Interviewer: The target is the ORF6C domain-containing protein from Peribacillus.

Target sequence: MIQPTLLGTGEKRRIQIGVARRVFEIAEDKLEAAKLFEKLYRDIKIQFGVSTYKDLNSKDVQSVLLLIENWSP

Starting antibody Fv: VH: QVQLVQSGAEVKKPGSSVKVSCKASGGTFTDYYIHWVRQAPGQGLEWIGRISMNNGKTNYNQKFKGRATITADKSTSTAYMELSSLRSEDTAVYYCAREYRIYGFGLDYWGQGTLVTVSS VL: QIQLTQSPSSLSASVGDRVTITCSASSSVDDLYWYQQKPGKAPKAWIYYTDELYSGVPSRFSGSGSGTDYTLTISSLQPEDFATYYCQQEYLKRTTFGGGTKVEIK

Co-folded model of the target and the binder:
Amino acid sequence: MIQPTLLGTGEKRRIQIGVARRVFEIAEDKLEAAKLFEKLYRDIKIQFGVSTYKDLNSKDVQSVLLLIENWSP
Amino acid sequence: QVQLVQSGAEVKKPGSSVKVSCKASGGTFTDYYIHWVRQAPGQGLEWIGRISMNNGKTNYNQKFKGRATITADKSTSTAYMELSSLRSEDTAVYYCAREYRIYGFGLDYWGQGTLVTVSS
Amino acid sequence: QIQLTQSPSSLSASVGDRVTITCSASSSVDDLYWYQQKPGKAPKAWIYYTDELYSGVPSRFSGSGSGTDYTLTISSLQPEDFATYYCQQEYLKRTTFGGGTKVEIK
């Protein structure tokens, strides 16, 4: 069994940036933004079957960014 | 191959308006913001505003609030910037530039610029 | 609105010199971007995410920084590097540019 390739620092950074950019496209204020951050990270974890986004397989990064791009709460 | 092609140079009188176009080719236009940035002769870059090609939402530099209007036509992959109540200090090269909405790679492609001259 | 202050506004240097340009933000930013512009031409994307080179940018260029203080460094200046360099940031749906640093041949 080949172990999944862990995210590099740059890939984690791309996901973090993507999440923040999408949340602030939707949110009207900081309180709403905080709730949307929680929801979006949760949806990523559920869709890809991980307990933290840092455990995502590097091969899935583009699929994760696509989810973020089209995400609605 | 991505290209941003802008409309040609304009000479305008004070008090009039100008509308500059920016047509994108290559790539999926709705993945981007289109930004408008100007540069007066011998001066630095000044951000005017942006439009989301996804949903048409705009954001402006407060300096241009009430004078700048940024719009888009998705069907032609074209963004527009209109500046009203022109003054001589509005003489500048006006650039459009694109930015990925989600990836945030900065302004990765720029149009060739449109010189707008406001002569009193 | 976050303001970016570039330093110096201009500099003269010789081919082969190590050149450092600074960009200071009025409050903390997440990442900084750099653009190169030659006279009569549109700016070119140069560095994104503070330290990532765009494709085609020579490896003698580097970026660094965090919080409010950022730098662009050219390890060994070449004739084609004489240009104006602008920093840029985006925060809360708004973009600002630094005032630029003109690099001239000595």
């Amino acid at each position: 069994m080949i172990q999944p390739t862990l995210l590099g620092t740059g890939e984690k950074r791309r996901i973090q940036i993507g999440v923040a950019r999408r949340v602030f496209e939707i949110a009207e204020d900081k309180l709403e933004a905080a709730k949307l951050f929680e929801k979006l990270y949760r949806d990523i974890k559920i869709q890809f079957g991980v307990s933290t986004y840092k455990d995502l397989n590097s091969k899935d990064v583009q699929s994760v960014l696509l989810l973020i791009e089209n995400w609605s709460p | 191959q991505v290209q941003l092609v802008q409309s040609g140079a304009e000479v305008k009188k004070p008090g009039s308006s100008v509308k500059v176009s920016c047509k994108a080719s290559g790539g999926t236009f709705t993945d981007y913001y289109i930004h408008w940035v100007r540069q007066a002769p011998g001066q630095g870059l000044e951000w005017i505003g942006r439009i989301s090609m996804n949903n048409g939402k705009t954001n402006y530099n407060q300096k241009f609030k009430g004078r700048a209007t940024i719009t888009a036509d998705k069907s032609t992959s074209t963004a527009y910037m209109e500046l009203s109540s022109l003054r001589s200090e509005d003489t500048a090269v006006y650039y459009c530039a694109r930015e990925y909405r989600i990836y945030g790679f900065g302004l990765d492609y720029w149009g060739q610029g449109t010189l707008v001259t406001v002569s009193s | 609105q976050i303001q970016l202050t570039q330093s110096p506004s201009s500099l003269s240097a010789s081919v082969g010199d190590r050149v450092t340009i600074t960009c200071s933000a009025s409050s903390s930013v997440d990442d900084l971007y750099w653009y190169q512009q030659k006279p009569g031409k549109a700016p070119k994307a140069w560095i994104y995410y503070t330290d990532e080179l765009y494709s085609g940018v020579p490896s003698r260029f580097s970026g660094s920084g965090s919080g409010t203080d950022y730098t662009l460094t050219i390890s060994s200046l070449q004739p084609e590097d004489f240009a104006t360099y602008y920093c840029q940031q985006e925060y809360l749906k708004r973009t600002t540019f630094g005032g630029g640093t003109k690099v001239e041949i000595k």

Designer: Every structure and binding outcome here is a computed prediction, and none is a measurement.

Interviewer: Numbering sequentially along each chain, what does heavy I102D do?

Designer: It is predicted to impair binding, so the starting design remains the parent. Heavy Ile102, in CDR-H3, rests against target Gly18, Arg22 and Glu69. The mutant cannot be placed reliably, but it plausibly suffers from trading nonpolar packing for a negative charge near target Glu69.

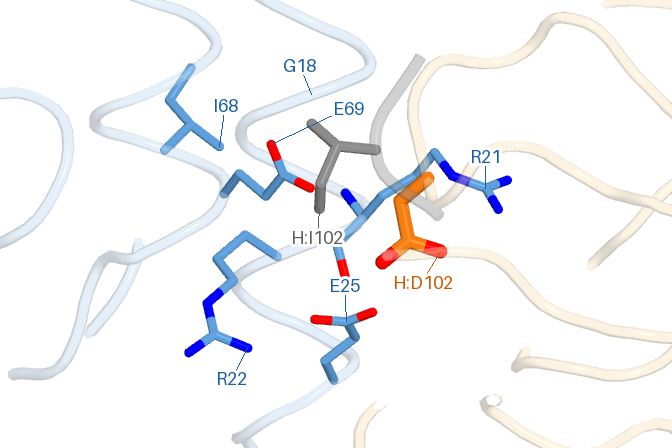
Heavy I102D laid onto the parent's pose near target Gly18, Arg22 and Glu69, with the old side chain gray, the new one orange and target residues blue. Only one of the repeated predictions is pictured each time, with dashes for its possible hydrogen bonds; the text goes by what most predictions agree on, which may be fewer bonds.

Interviewer: What about light D30F?

Designer: That is a large predicted gain, and the mutant becomes the parent. Light Asp30, in CDR-L1, has no steady partner, whereas phenylalanine lies against target Ile17 and Ala20. Light Tyr91 also picks up target Phe24, and light Leu92 reaches target Asp29. Covering nonpolar helix surface seems to outweigh the loss of a salt bridge between light Asp31 and target Arg13.

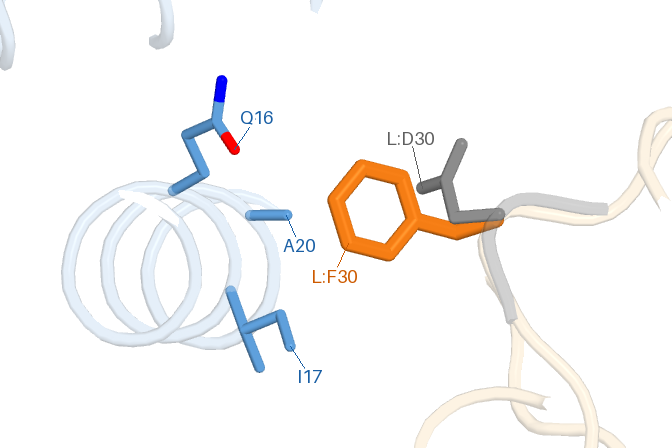
Light D30F beside target Ile17 and Ala20, with the old binder laid onto the new pose.

Interviewer: And light L92F together with light K93G?

Designer: The pair is a poorer predicted binder and is set aside. In CDR-L3, light Leu92 touches target Phe24, Ala27 and Asp29, but phenylalanine keeps only Phe24. Glycine gives up light Lys93's packing against target Glu25 and Ile26 and its salt bridge to target Glu28. Heavy-chain hydrogen bonds appear elsewhere, apparently without compensating. Either substitution could be responsible.

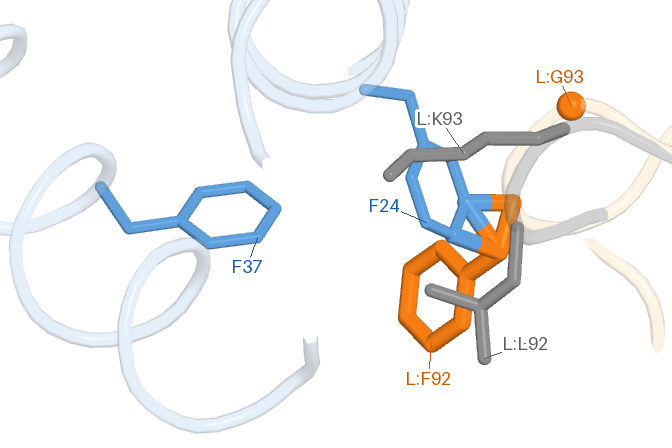
Light L92F and K93G near target Phe24 and Phe37, with the old binder laid onto the new pose.

Interviewer: How does heavy D31L with heavy Y33I fare?

Designer: It is predicted to destabilize the complex severely. In CDR-H1, heavy Asp31 sits near the like charge of target Glu69, while heavy Tyr33 packs against and hydrogen-bonds to target Glu25. Isoleucine's side chain cannot make that bond, but with paired substitutions and no trustworthy pose, the cause stays open.

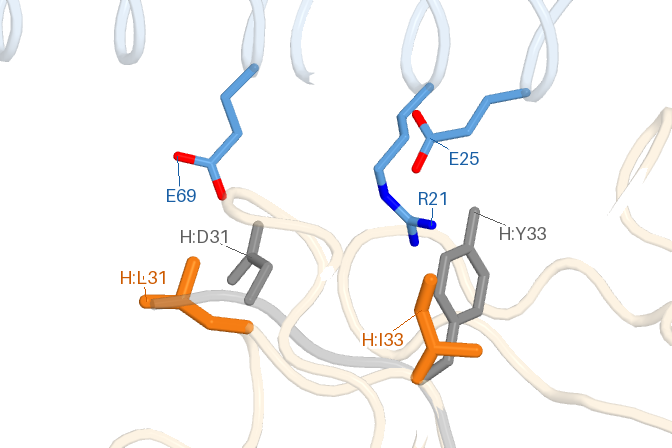
Heavy D31L and Y33I laid onto the parent's pose near target Arg21, Glu25 and Glu69.

Interviewer: What happens with heavy Y100F?

Designer: Predicted binding is essentially unchanged, and the parent stays. Heavy Tyr100 makes a backbone hydrogen bond with target Arg21, which phenylalanine preserves. The hydroxyl therefore looks dispensable.

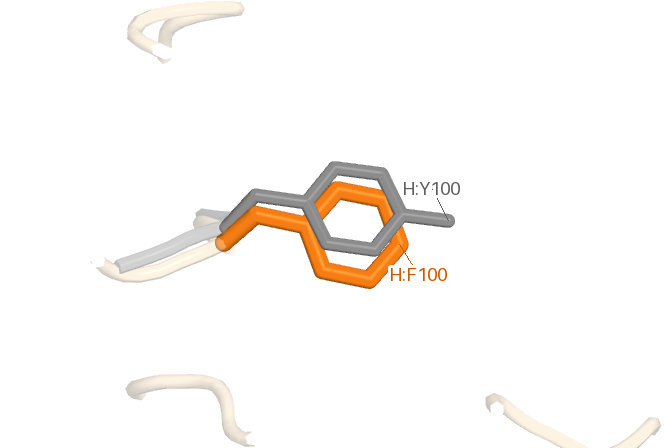
Heavy Y100F, with no target residue close enough to be drawn.

Interviewer: And heavy I102N?

Designer: This is a large predicted loss. In the current parent, the isoleucine nestles among target Gly18, Arg22, Ile68 and Glu69; with asparagine, no dependable pose emerges. Since neutral asparagine and charged aspartate both fall short, I infer that the position needs nonpolar packing and that charge alone is not the issue.

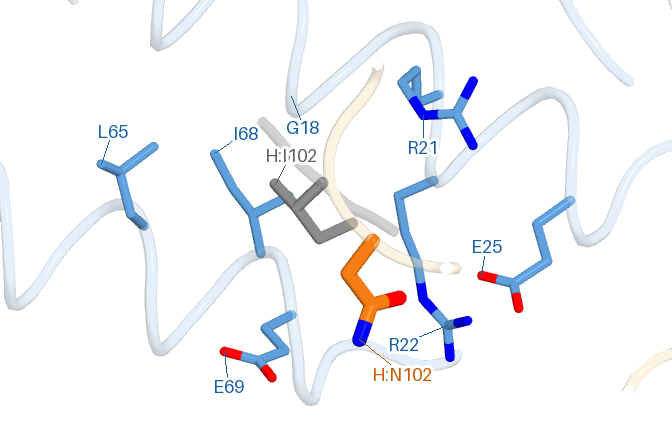
Heavy I102N among target Gly18, Arg22, Ile68 and Glu69.

Interviewer: What comes of combining heavy R101K and light Y91E?

Designer: The mutant is inferior by the score. Heavy Arg101 forms salt bridges with target Glu25 and Glu69 and hydrogen-bonds to the latter's backbone. Lysine keeps the bridge to target Glu25 but loses Glu69, perhaps because its amine spans less than a guanidinium group. Light Glu91 still touches target Phe24, as the tyrosine does, though without an aromatic ring. The effects cannot be separated.

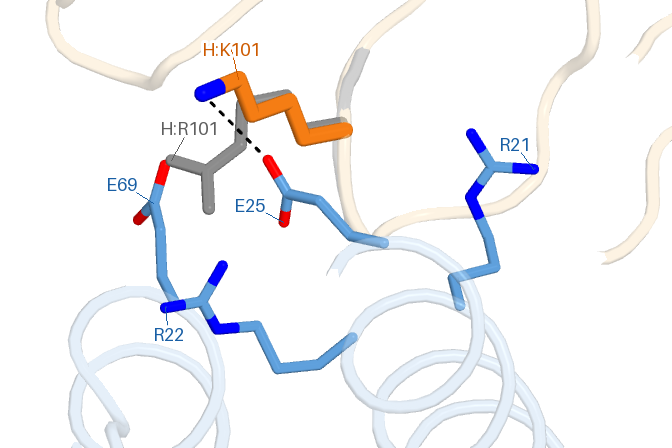
Heavy R101K with target Arg21, Arg22, Glu25 and Glu69.

Interviewer: What about heavy R101W alone?

Designer: It is predicted to impair binding greatly. The mutant's placement is uncertain, so its contacts are unknown. Tryptophan cannot replace the salt bridges to target Glu25 and Glu69, and its bulk may also fit poorly.

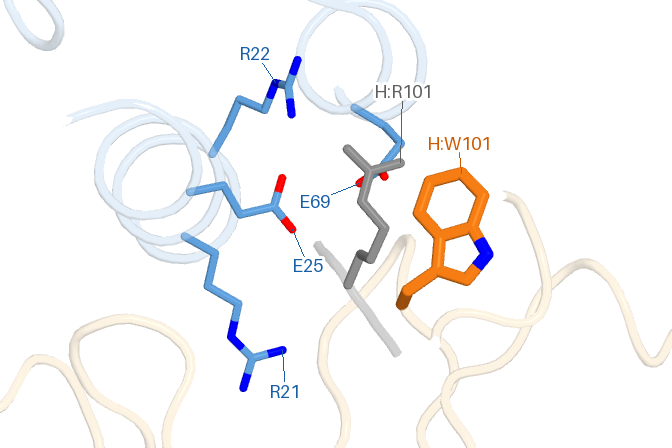
Heavy R101W near target Arg21, Arg22, Glu25 and Glu69.

Interviewer: How does light K93Q compare with the parent?

Designer: It is a poorer predicted binder. Glutamine settles against target Phe24, abandoning the lysine's contacts with target Glu25 and Ile26 and its salt bridge to target Glu28. That suggests a long, positive side chain is useful here, consistent with the earlier mutant carrying glycine.

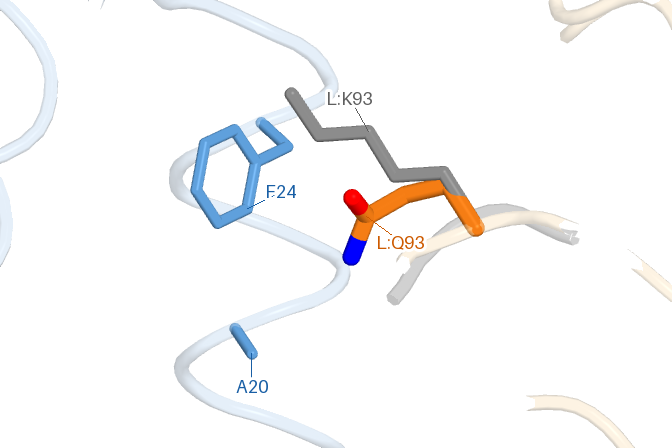
Light K93Q near target Ala20 and Phe24, with the old binder laid onto the new pose.

Interviewer: And heavy D31R together with light Y49V?

Designer: They are predicted to improve binding, and both pass into the new parent. Heavy Arg31 forms a salt bridge with target Glu69, where aspartate presents a like charge. In CDR-L2, light Val49 retains the tyrosine's backbone hydrogen bond with target Arg13 and contact with target Ile17, and also packs against that arginine. Elsewhere, heavy Tyr103 gains a hydrogen bond to target Glu69, and target Arg21 exchanges backbone bonds with heavy Tyr100 and Arg101 for a bond with light Tyr33. The charge reversal is an appealing explanation, but this mutant does not isolate it.

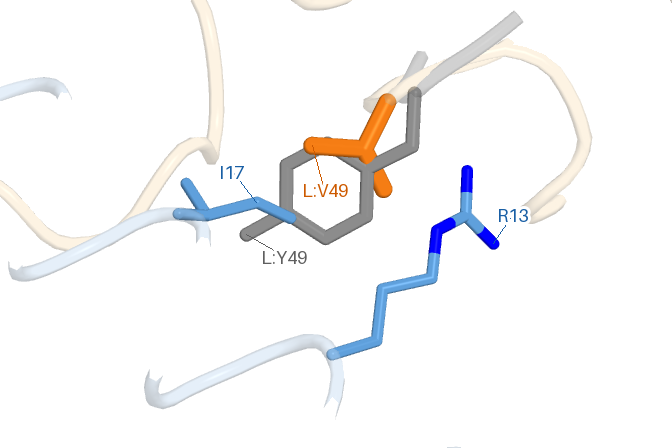
Light Y49V beside target Arg13 and Ile17.

Interviewer: What does light D31F do?

Designer: It is predicted to stabilize the complex and is carried forward. Light Asp31 at this stage pairs with target Arg21. Phenylalanine surrenders that salt bridge but spreads over target Ile17, Ala20, Arg21 and Phe24, probably extending the nonpolar patch begun by light Phe30. Heavy Tyr100 and Arg101 regain their backbone bonds with target Arg21, although some CDR-H3 packing is lost.

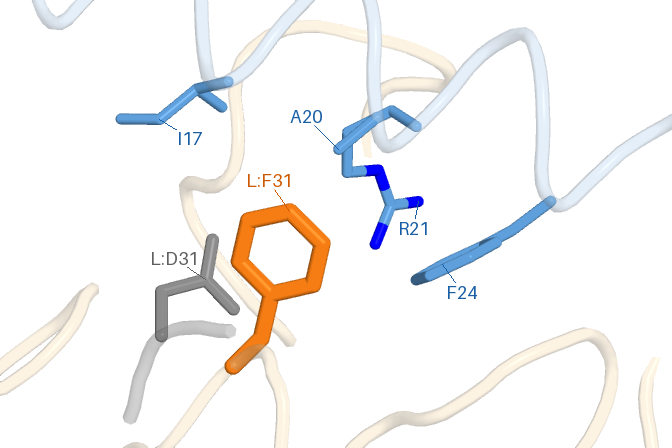
Light D31F with target Ile17, Ala20, Arg21 and Phe24.

Interviewer: How about heavy R101N?

Designer: By the score, it is far inferior. Asparagine hydrogen-bonds to target Arg21 but loses the arginine's links to target Glu25 and Glu69, presumably being too short as well as uncharged. Heavy Arg31 also loses its salt bridge to target Glu69.

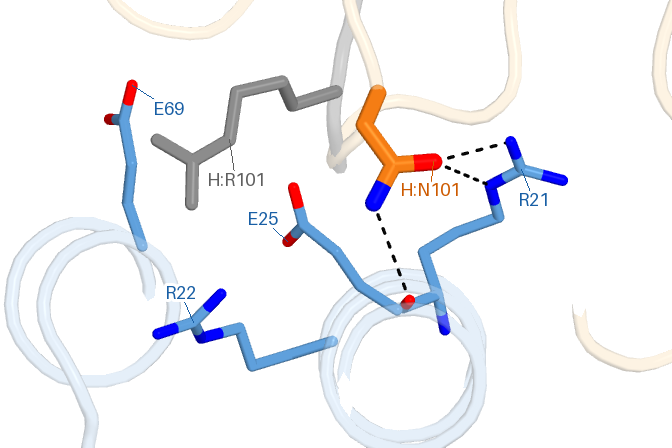
Heavy R101N beside target Arg21, Arg22, Glu25 and Glu69.

Interviewer: And heavy G104F?

Designer: A large predicted loss follows. Heavy Gly104 only grazes target Ile17 and Arg21, while phenylalanine presses against both and target Gly18. However, heavy Arg101 loses its bridge to target Glu69, and light Phe30 leaves target Ala20. The ring may displace its neighbors, or the loop may need glycine's flexibility. Added local contact need not help the whole interface.

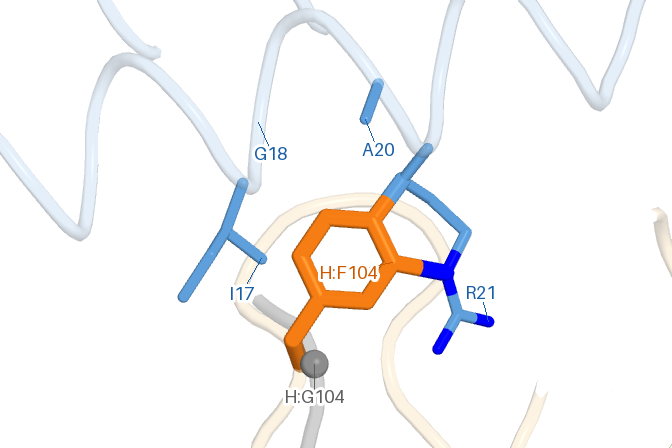
Heavy G104F near target Ile17, Gly18, Ala20 and Arg21.

Interviewer: What is the effect of light F31Y?

Designer: It is predicted to destabilize the complex. Tyrosine keeps target Ile17 but loses the phenylalanine's contacts with target Ala20, Arg21 and Phe24. The bridge from heavy Arg101 to target Glu69 also disappears. A hydroxyl is costly to bury without a partner, which may shift the ring off this patch.

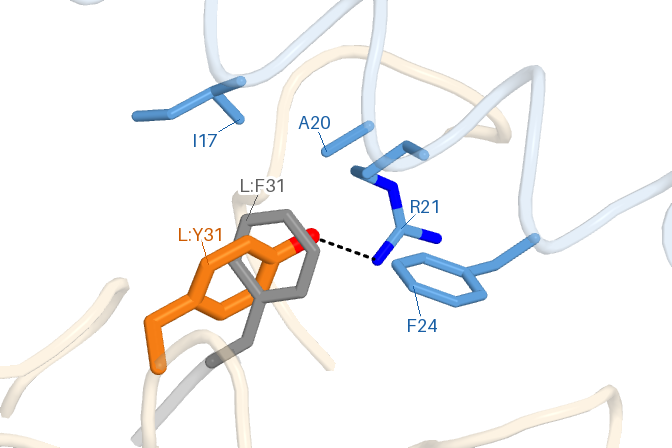
Light F31Y with target Ile17, Ala20, Arg21 and Phe24.

Interviewer: Where does heavy Y103N land?

Designer: About level with the parent by the score, so it is not adopted. Heavy Tyr103 now merely brushes target Ile17, Leu65 and Glu69, and asparagine just skims Ile17. The ring appears to contribute little in this setting.

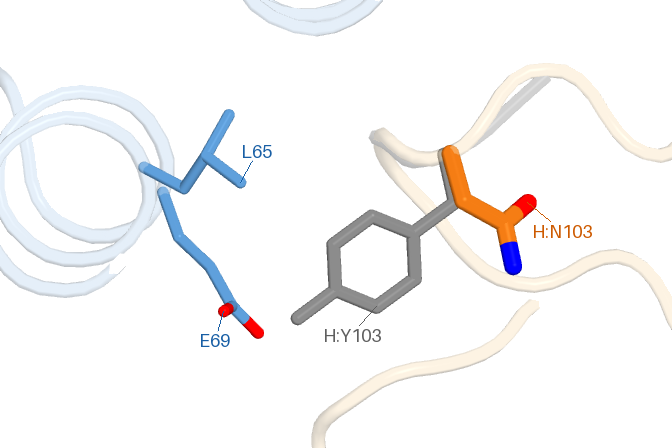
Heavy Y103N near target Leu65 and Glu69.

Interviewer: What about light E52Y?

Designer: There is no appreciable predicted gain or loss, and the glutamate stays. Light Glu52 forms a salt bridge with target Arg13, whereas tyrosine packs against it. Arginine can partner either acids or aromatic rings, and here the exchange seems roughly even.

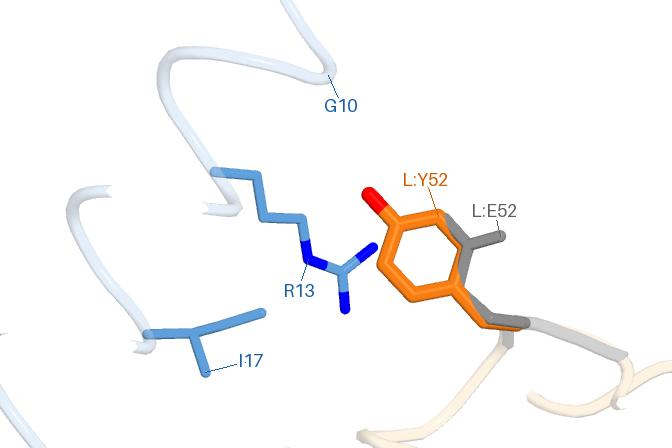
Light E52Y beside target Gly10, Arg13 and Ile17.

Interviewer: And light V49Y, which restores the starting residue?

Designer: Predicted binding holds steady, so the parent keeps valine. Both residues make the backbone hydrogen bond with target Arg13 and touch target Ile17, and tyrosine's extra packing against that arginine brings no evident benefit. This points to heavy D31R as the likelier source of the earlier paired gain, although the parent has since changed.

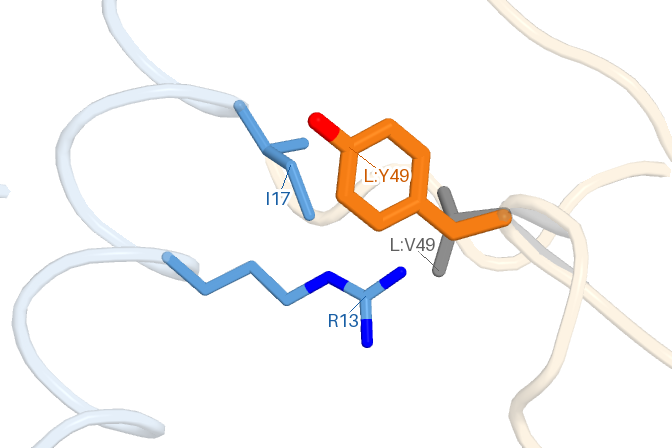
Light V49Y with target Arg13 and Ile17.

Interviewer: How does heavy R101Y fare?

Designer: It is predicted to impair binding. Tyrosine lies along target Arg21, Arg22 and Glu25, hydrogen-bonding to target Glu25 and the backbone of target Glu69. Yet the arginine's salt bridges vanish, as does that of heavy Arg31. Neutral contacts seem an incomplete replacement for charge pairing.

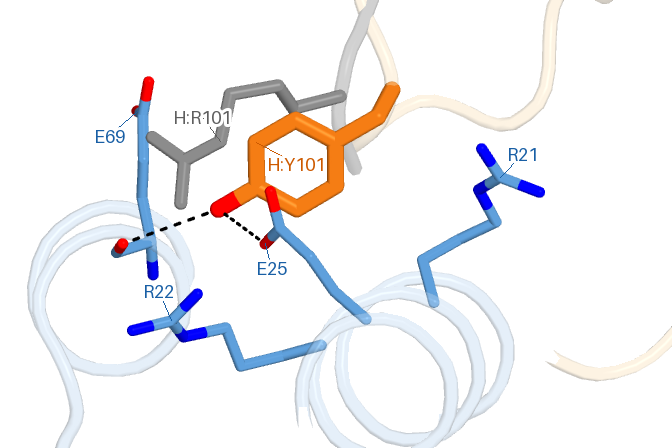
Heavy R101Y among target Arg21, Arg22, Glu25 and Glu69.

Interviewer: Which design ranks highest overall?

Designer: The one carrying heavy D31R with light D30F, D31F and Y49V. It is a far better predicted binder than the start, and its interface is modelled with confidence.

Its sequence: VH: QVQLVQSGAEVKKPGSSVKVSCKASGGTFTRYYIHWVRQAPGQGLEWIGRISMNNGKTNYNQKFKGRATITADKSTSTAYMELSSLRSEDTAVYYCAREYRIYGFGLDYWGQGTLVTVSS VL: QIQLTQSPSSLSASVGDRVTITCSASSSVFFLYWYQQKPGKAPKAWIYVTDELYSGVPSRFSGSGSGTDYTLTISSLQPEDFATYYCQQEYLKRTTFGGGTKVEIK

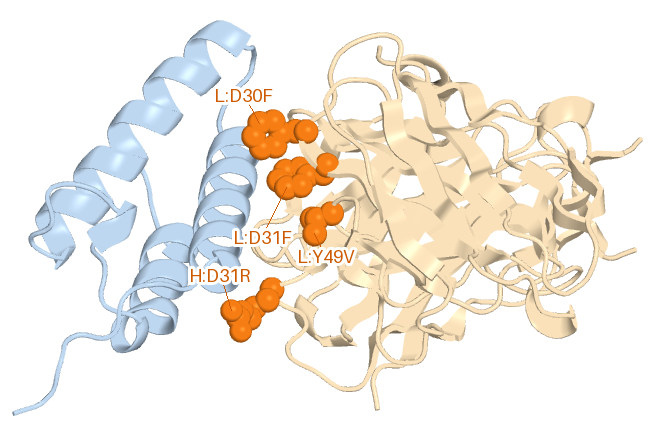
The whole final complex, with the target pale blue, the binder pale orange and side chains that differ from the start as orange spheres.

Interviewer: What does this target want from a binder?

Designer: The predictions favor nonpolar cover for the helix face formed by target Ile17, Ala20 and Phe24. Phenylalanines at light positions 30 and 31 supply it, with light Tyr91 and Leu92 also meeting target Phe24.

Around that patch, they favor complementary charges. Heavy Arg101 spans target Glu25 and Glu69, and no mutant replacing it matches its parent. Light Lys93 pairs with target Glu28, and heavy Arg31 probably helps at target Glu69. Heavy position 102 prefers nonpolar isoleucine. The model also pairs heavy Glu99 and light Glu90 with target Arg21, light Asp51 with target Arg13, and heavy Tyr33 with target Glu25, though no mutant isolates their contributions.

Heavy positions 100 and 103 and light positions 49 and 52 tolerate the substitutions tried. The predictions argue against small polar residues at heavy 102, a bulky ring at heavy 104, a hydroxyl on the ring at light 31, and removing the positive charge from heavy 101 or light 93.